The binder covers an exposed β-strand and the adjoining arginine-rich helices of a glycosyl transferase from Micrococcales. It is a 79-residue minibinder that pairs its first strand with the target's strand and lays its second helix alongside. All structures and binding outcomes described here are computed, and none comes from an assay.

Target sequence: MFRRVRQGLGDRQPEVLVIVPCYNYGRYLESCVVSLLSQKGVSVRVHILDDASTDGSDEAAQAMADRDPRVQVTLHPSNRGHIATYNEGLVAADSDYVVLLSADDMLAPGALARATDLMGAFPSVGLVYGHPQAFESEPAPETGRLRNWSIWQGDRWIAAQCRRGLSIISSPEAVVRTSVQHRVGYYNPELPHSGDLEMWLRIADVSGVGRINGVDQAYRRVHPASMMSTNYGTLQADLEHRVRAYESFFAGTALGTTRSEQLRRVVIRRMAAEALEWSAASCQAGNVPVDEIDKAVSFALEIYPEAASSPAYMDYQYRSGSAGTPDLAMAVGAWRGSIQRDFGPRLRWRQWRRYGI

Starting binder: MTLYERVLQALKNNGGVIVPAPGDDDPDDPENIKVFREVVKNALADFEGELEESSGSSAEALQADIDVLKEYLEETESL

The predicted pose of the binder on its target:
Amino acid sequence: MFRRVRQGLGDRQPEVLVIVPCYNYGRYLESCVVSLLSQKGVSVRVHILDDASTDGSDEAAQAMADRDPRVQVTLHPSNRGHIATYNEGLVAADSDYVVLLSADDMLAPGALARATDLMGAFPSVGLVYGHPQAFESEPAPETGRLRNWSIWQGDRWIAAQCRRGLSIISSPEAVVRTSVQHRVGYYNPELPHSGDLEMWLRIADVSGVGRINGVDQAYRRVHPASMMSTNYGTLQADLEHRVRAYESFFAGTALGTTRSEQLRRVVIRRMAAEALEWSAASCQAGNVPVDEIDKAVSFALEIYPEAASSPAYMDYQYRSGSAGTPDLAMAVGAWRGSIQRDFGPRLRWRQWRRYGI
Amino acid sequence: MTLYERVLQALKNNGGVIVPAPGDDDPDDPENIKVFREVVKNALADFEGELEESSGSSAEALQADIDVLKEYLEETESL
Repeated sequence: MFRRVRQGLGDRQPEVLVIVPCYNYGRYLESCVVSLLSQKGVSVRVHILDDASTDGSDEAAQAMADRDPRVQVTLHPSNRGHIATYNEGLVAADSDYVVLLSADDMLAPGALARATDLMGAFPSVGLVYGHPQAFESEPAPETGRLRNWSIWQGDRWIAAQCRRGLSIISSPEAVVRTSVQHRVGYYNPELPHSGDLEMWLRIADVSGVGRINGVDQAYRRVHPASMMSTNYGTLQADLEHRVRAYESFFAGTALGTTRSEQLRRVVIRRMAAEALEWSAASCQAGNVPVDEIDKAVSFALEIYPEAASSPAYMDYQYRSGSAGTPDLAMAVGAWRGSIQRDFGPRLRWRQWRRYGI
Repeated sequence: MTLYERVLQALKNNGGVIVPAPGDDDPDDPENIKVFREVVKNALADFEGELEESSGSSAEALQADIDVLKEYLEETESL
């Protein structure tokens, strides 16, 4: 019924600049860049910014630029950090659309054409994403197909992001309209973590958001080293970074005061519930130090004191034994909390997988 | 129009749009309905919040779309 014919670029292909920041990921760089240069239906350019790697990434990047004129390389003489490197590439973008892709990730075949088709049909959309397939050595073959598009006004997408608390977009699957990127600015250097979440929210504050449903848009590499980074304190640190990202967004948002305060409460409640759900699961599993669980519970109650009467908190108290002998009301509340912890993520995952929110 | 199609229109009217493409999944499949009900519940919460700040013909149009979402949730409740 409401499918628009692609119109935004006349007779020329949309131009996409892919910025590839690289720091000691030289062994993955060729796979990353090949996935970009093989994109059909778009005019792609690749800008590799090597942040003073010591693993031969500079030589690999230069060899690719020597072979293909669509590849440009910047070599930093000293490490400048990931935020400065991202922003260097983004500030210089002059294409119709821009992508920031880590050197260890890849785009799926047809990803850029699908994203730019949506944004060409809907000029008010400044950000498109899709499903990122996680992989260790090789991506699994595509088994899906373009099913449909989800498209939101930005304030509807912001509300959906707040209901999740956890970032909906993992980054490699995101394509941004360059004019919108310049309008909202770039990565905030005060946010060394979750800076992408804060930037997606700023984009949604001024534009629509779209999602490609039914097919993978990106391949996100999982490393053994990243498994090590999930140790002690990882969830609480991530939640603290997300709180700072949301606070930064709400401080500058174009949303009205009433709407901003509604959504702050929504996201804080969600993040407190996430901490308590993790705590209850950790008590049940028995494989997490008690002091880490106590820190997560304390964090949840600090940011949202009303969580103390929630089903998620009762589930934690029941699993930890901290409430002593449970009465019927606590047993019912704990049961509700355990159901939410077990089935809530499944339904949220299926909804996200199918529609993007 | 089917109830499903009326829900898609209500979403489109209020800034949440699912644009069908060729080969779209069966909207009557119980597993697809279960997932779509969550989309509708979230949209309903948003639209009811917005209704409190709306007036005149905008509020009447939004209420009509809210009623479509509620009808969908009621008709699919036992699935």

Each variant is built on, and compared with, the best design so far, termed the incumbent.

## Variant 1

The Lys12Ala/Asn14Leu/Ile18Leu variant is predicted to engage the target far less strongly than the starting design. In the starting binder, Lys12 makes no steady contact, the Asn14 backbone hydrogen-bonds to target Arg156, and strand residue Ile18 rests against target Tyr355. The variant cannot be placed reliably, and no single substitution can be blamed.

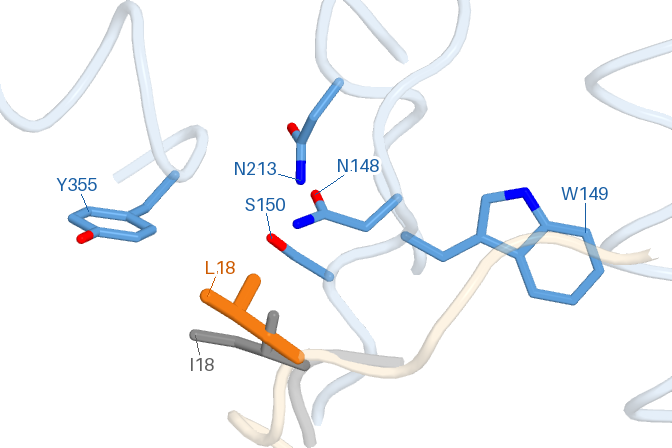
Ile18Leu near target Ser150 and Tyr355, with the old side chain gray, the new one orange and target residues blue. Throughout, dashed lines are the polar contacts of just the one model drawn; the description keeps to bonds found in a majority of the models.

## Variant 2

With Val17Glu, predicted binding improves, and this variant becomes the incumbent. The strand residue keeps its backbone hydrogen bond to target Ile151 but loses its packing there. Glutamate may suit the generally basic surface, although no new contact explains the gain.

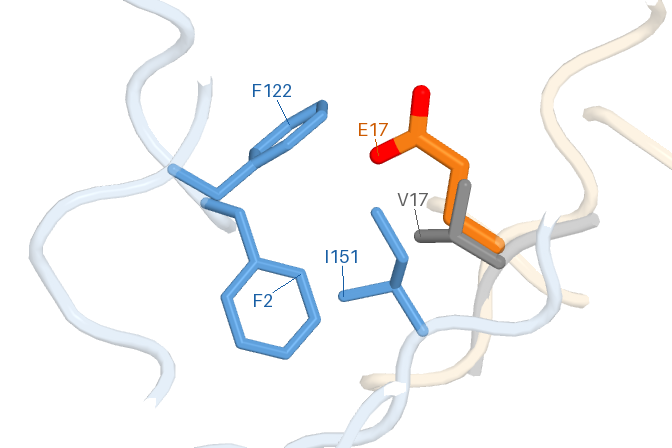
Val17Glu beside target Phe2, Phe122 and Ile151.

## Variant 3

The binder with Asp24Asn is predicted to underperform the incumbent by a wide margin. Loop residue Asp24 lies against target Arg147 and Asn148, hydrogen-bonding to the latter. Asparagine preserves the shape but removes the charge, which may matter in this arrangement; no dependable pose is available to check this.

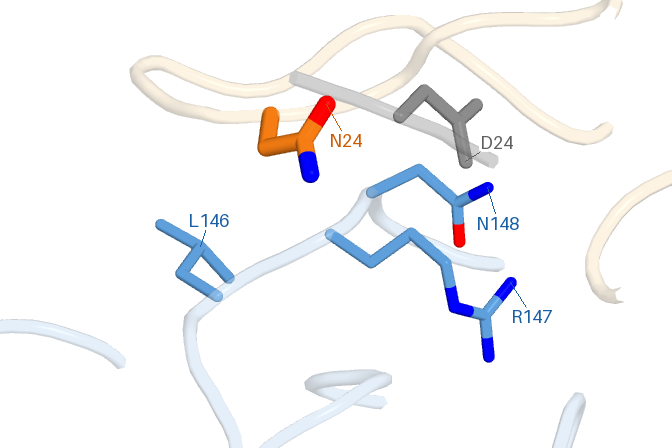
Asp24Asn beside target Leu146, Arg147 and Asn148.

## Variant 4

Gly15Ile/Ala21Gly/Asp25Asn behaves in the model as a severely compromised binder. In the incumbent, Gly15 and Ala21 bracket the paired strand with backbone hydrogen bonds to target Gln153 and Arg147, while Asp25 forms salt bridges with target Arg147 and Arg354. Added bulk, a looser backbone or lost charge could each explain why the variant finds no convincing pose.

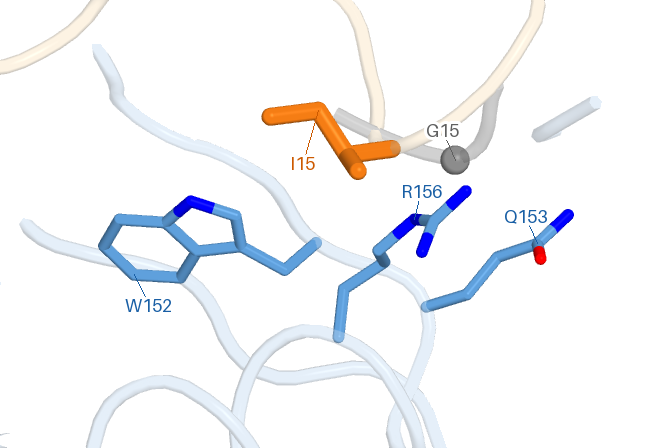
Gly15Ile, overlaid on the earlier pose, near target Trp152, Gln153 and Arg156.

## Variant 5

The computed effect of Val35Ile/Glu38Ser/Asp46Ser on binding is strongly detrimental. Along the incumbent's second helix, Val35 contacts target Arg350, Arg354 and Tyr355, Glu38 contacts target Leu347, and Asp46 pairs with target Arg163. Removing two acids may weaken attraction, but the variant's placement is uncertain and the three effects are inseparable.

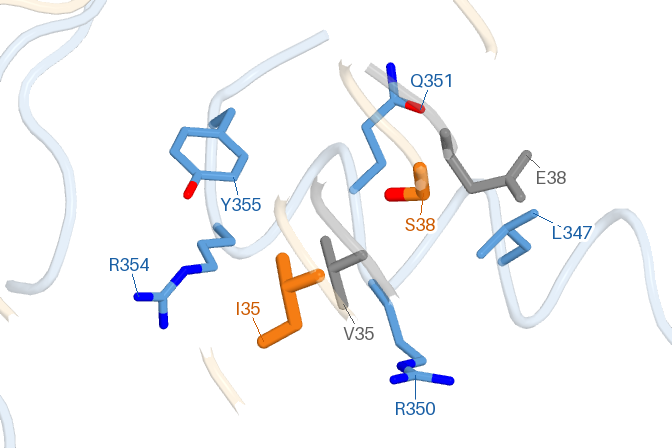
Val35Ile/Glu38Ser near target Leu347, Arg350, Arg354 and Tyr355.

## Variant 6

For Ile18Val/Asp24Asn, predicted binding is far weaker than the incumbent's. Valine shortens a side chain that touches target Asn148 and Tyr355, and no reliable pose results. Asp24Asn alone is similarly damaging in this background, so valine's contribution is unclear.

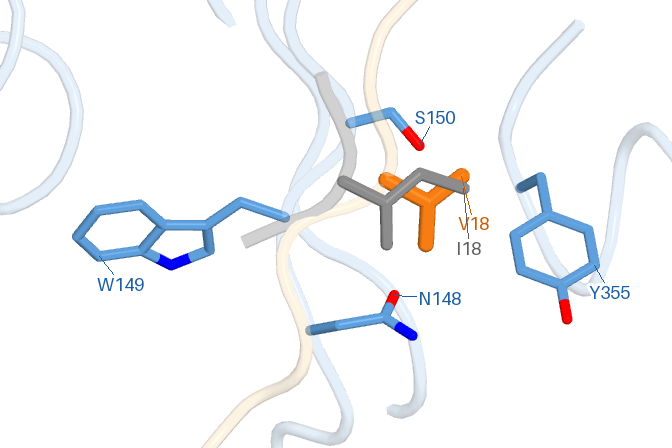
Ile18Val near target Asn148, Trp149, Ser150 and Tyr355.

## Variant 7

The Gly16Ile/Lys34Ile/Glu38Pro variant is predicted to engage the target far more strongly than the incumbent, and replaces it. Where Gly16 only grazes the target, Ile16 projects from the binder strand against target Trp152 and Ile357. In the helix, Lys34Ile removes a positive charge near target Arg350 without adding a steady contact, and Glu38Pro trades target Leu347 for Tyr355.

The pose shifts, bringing binder Glu17 and Val19 against target Phe122 and moving binder Ile18 from target Tyr355 to Ser150. Hydrophobic burial and reduced repulsion are both plausible contributors, but no substitution is tested alone.

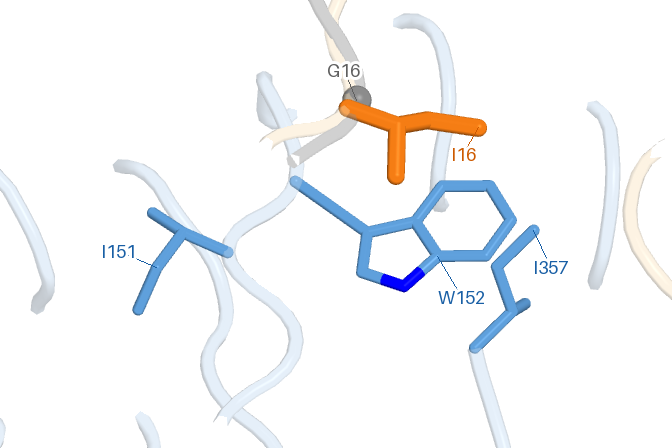
Gly16Ile beside target Ile151, Trp152 and Ile357.

## Variant 8

With Asp24Asn/Asp25Glu, predicted binding holds about steady, and the incumbent stays. Binder residue 24 exchanges salt bridges to target Arg145 and Arg147 for hydrogen bonds to Arg145 and the backbone of Leu146 and Arg147. Its neighbor, now Glu25, loses contact with target Phe2. In the shifted pose, hydrogen bonding may compensate for the missing charge.

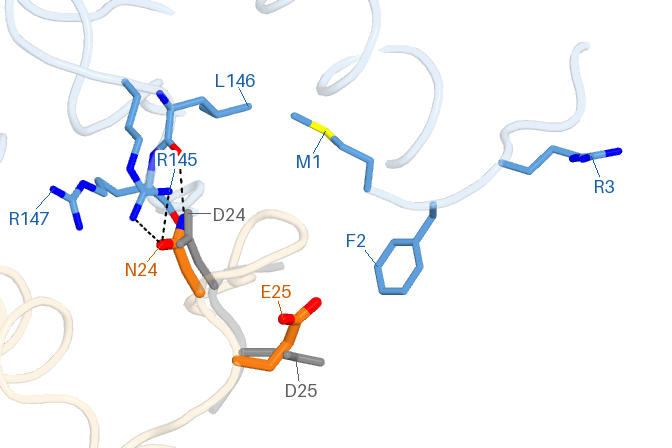
Asp24Asn/Asp25Glu near target Phe2, Arg145, Leu146 and Arg147.

## Variant 9

The binder with Asn42Lys is expected to underperform the incumbent. Helix residue Asn42 sits against target Trp352 and hydrogen-bonds to the target backbone at Gly356. Lysine, in an altered pose, only brushes target Arg163, Gln351 and Ile357. Lost contact and a positive charge near arginine probably both count against it.

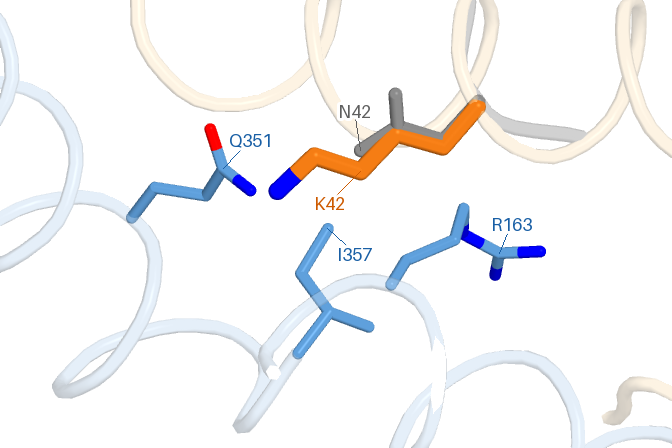
Asn42Lys near target Arg163, Gln351 and Ile357, with the old binder overlaid on the new pose.

## Variant 10

Asn42Met/Ala45Asp behaves in the model as roughly equivalent to the incumbent and is not retained. Met42 gives up the hydrogen bond but packs against target Trp349, Trp352, Gly356 and Ile357, while Asp45 gains a salt bridge to target Arg348. Binder Glu53 loses its bridge to target Arg265, so gains and losses may cancel.

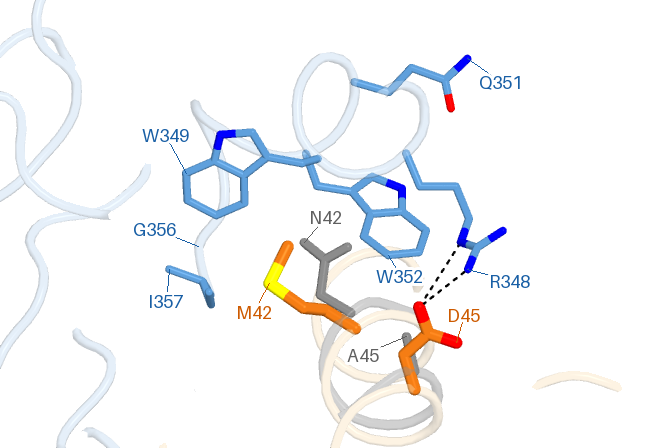
Asn42Met/Ala45Asp near target Arg348, Trp349, Trp352 and Ile357.

## Variant 11

The computed effect of Ala21Asp/Glu31Asp on binding is about neutral, leaving the incumbent in place. Asp21 keeps the backbone hydrogen bond to target Arg147 but loses alanine's packing against Leu146 and Arg147. Binder residue 31 remains peripheral. As the pose shifts, new salt bridges from binder Asp25 to target Arg147 and Arg354 may offset the loss.

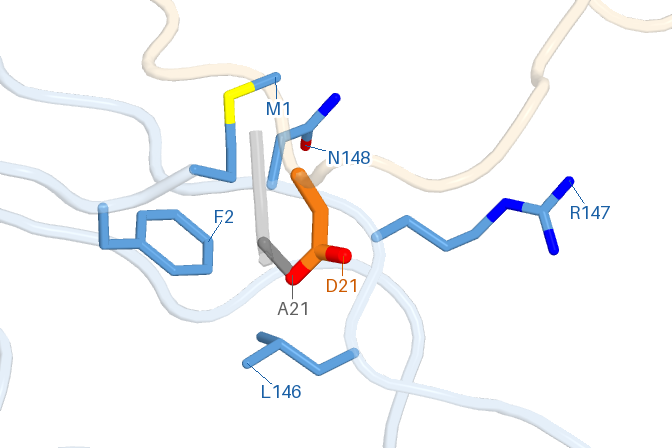
Ala21Asp near target Phe2, Leu146, Arg147 and Asn148.

## Variant 12

For Glu50Asp, predicted binding is weaker than the incumbent's. Helix residue Glu50 bridges target Arg163 and Arg259, whereas aspartate, one methylene shorter, pairs with target Arg156 in a shifted pose. Since the charge is unchanged, reach appears to matter here.

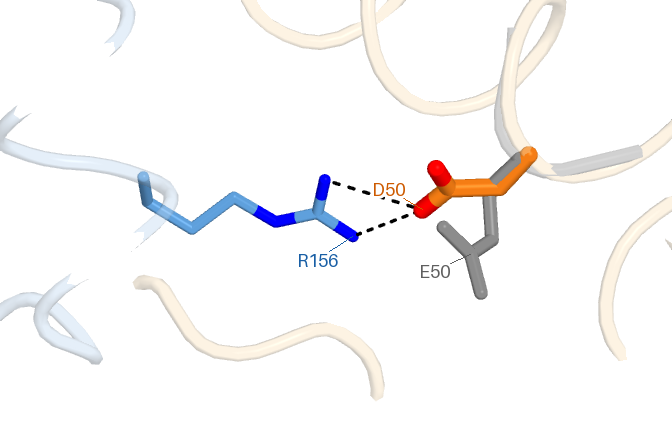
Glu50Asp beside target Arg156, with the old binder overlaid on the new pose.

## Variant 13

The Val19Met variant is predicted to engage the target about as strongly as the incumbent, which is kept. Both residues lie against target Phe122 and Trp149 and maintain the backbone hydrogen bond to Trp149. This aromatic patch seems to accept a longer hydrophobic side chain without rewarding it.

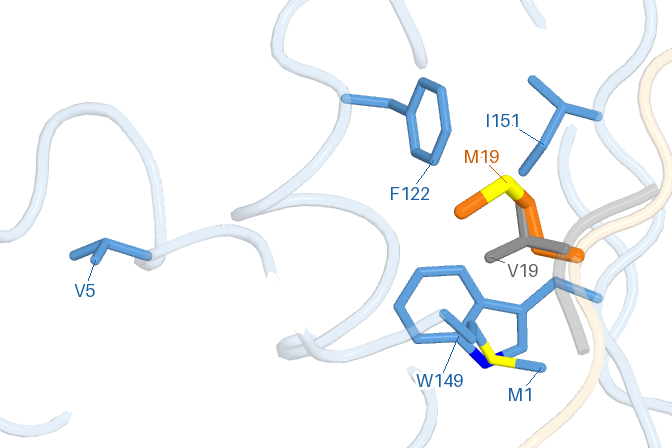
Val19Met near target Phe122, Trp149 and Ile151.

## Variant 14

With Glu17Asn/Asp46Tyr/Gly49Tyr, predicted binding deteriorates. Asn17 keeps the strand pairing but loses contact with target Phe122. Tyr46 replaces a salt bridge to target Arg163 with packing, Tyr49 meets target Gln262, and the pose moves. The aromatic contacts may not repay the loss of two acids against a basic surface.

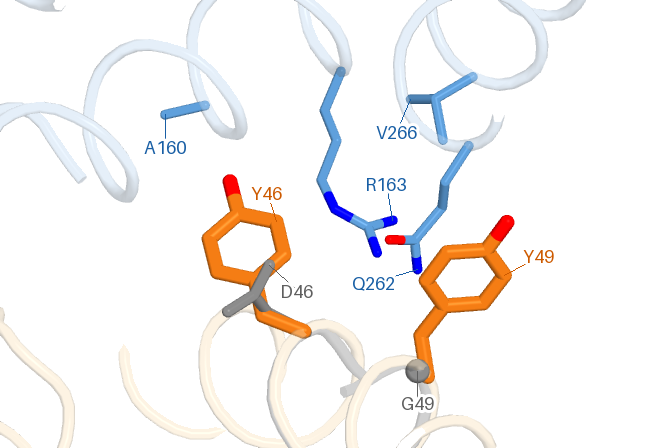
Asp46Tyr/Gly49Tyr near target Arg163 and Gln262, with the old binder overlaid on the new pose.

## Variant 15

The binder with Ile18Gln/Asp46Glu is predicted to underperform the incumbent. Gln18 hydrogen-bonds to target Ser150 but no longer packs against Asn148, and Glu46 reaches target Arg156 and Arg259 as well as Arg163. The pose also shifts, costing binder Ala21 its packing and binder Asp24 its bridge to target Arg145. These losses may outweigh the added polar contacts.

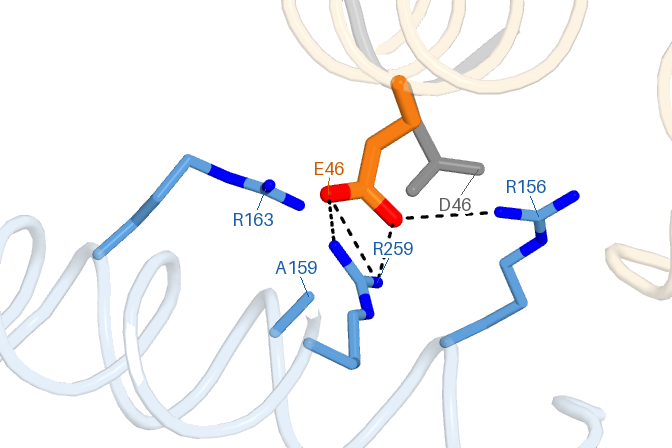
Asp46Glu near target Arg156, Arg163 and Arg259, with the old binder overlaid on the new pose.

## Variant 16

Ile18Val/Asp24Asn behaves in the model as an improved binder and becomes the incumbent. Val18 retains contact with target Asn148 while releasing Ser150. Asn24 lies against target Arg147 and replaces its salt bridges with hydrogen bonds to Arg145, Arg147 and the Leu146 backbone. Binder Val35 also gains packing against target Asn213 and Gly214.

The same pair is strongly unfavorable in variant 6. The pose adopted in variant 7 probably accounts for the reversal by giving both positions different surroundings, although neither substitution can be credited separately.

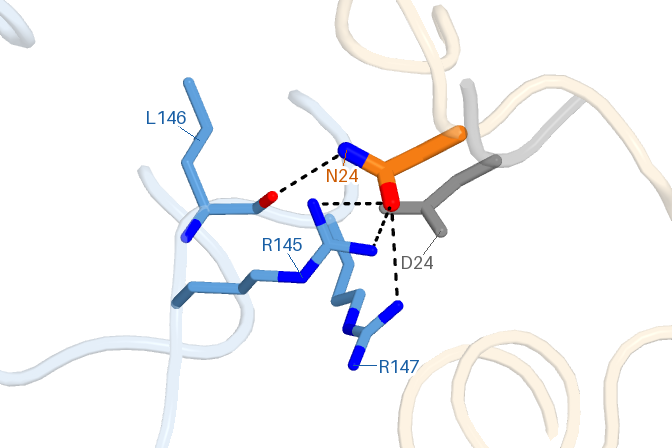
Asp24Asn beside target Arg145, Leu146 and Arg147.

## Variant 17

The computed effect of Gly15Tyr on binding is strongly detrimental. Tyrosine keeps the backbone hydrogen bond to target Gln153 and adds packing there, but the binder moves. Its Val19 leaves target Phe122, and its Asn24 loses hydrogen bonds to target Leu146 and Arg147. A bulky residue just before the strand may fit only at the expense of contacts further along.

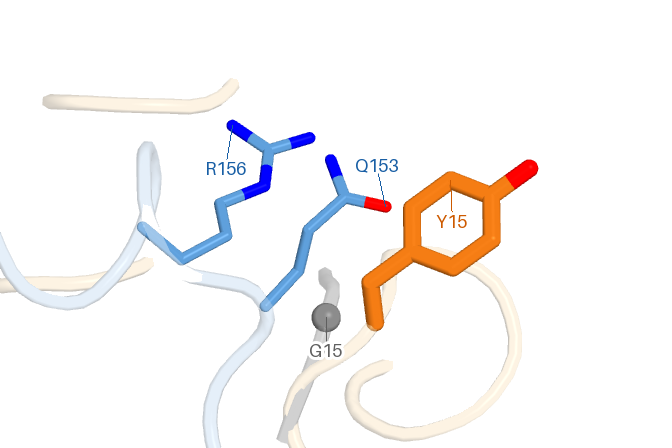
Gly15Tyr beside target Gln153 and Arg156.

## Final design and target preferences

The best design overall is variant 16, which carries Gly16Ile/Val17Glu/Ile18Val/Asp24Asn/Lys34Ile/Glu38Pro. Its predicted binding is far stronger than that of the start, and its interface is modelled with confidence.

Final binder: MTLYERVLQALKNNGIEVVPAPGNDDPDDPENIIVFRPVVKNALADFEGELEESSGSSAEALQADIDVLKEYLEETESL

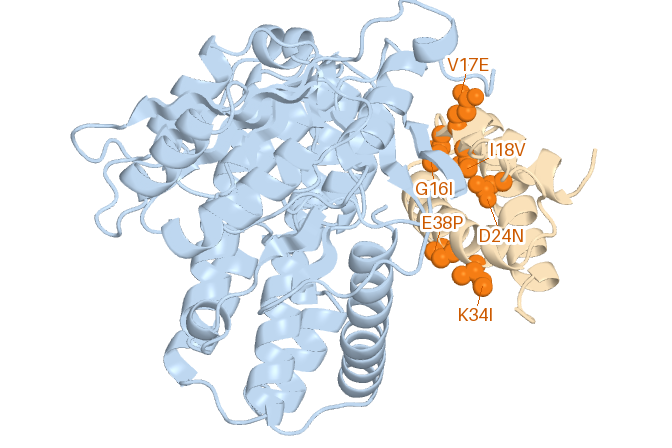
The final complex, with the target pale blue, the binder pale orange and side chains that differ from the start as orange spheres.

The predictions favor a binder whose backbone at positions 15, 17, 19 and 21 pairs with target Gln153, Ile151, Trp149 and Arg147, respectively. Along this stretch they favor glycine at 15, isoleucine at 16 against target Trp152, glutamate at 17, a β-branched hydrophobic residue at 18, and valine or methionine at 19 over target Phe122 and Trp149. Binder position 24 suits a polar partner for target Arg145 and Arg147, with asparagine acceptable only once Ile16, Ile34 and Pro38 are present.

On the binder's second helix, the favored arrangement has compact nonpolar residues at 35 and 38 and asparagine at 42, where methionine is tolerated alongside Asp45. Binder Asp46, Glu50 and Glu53 supply negative charge to target Arg163, Arg164, Arg259, Arg265 and Arg269. The predictions argue against bulk at binder position 15, lysine at 42, a shorter acid at 50, and local contacts gained at the cost of those made by the strand and its following loop.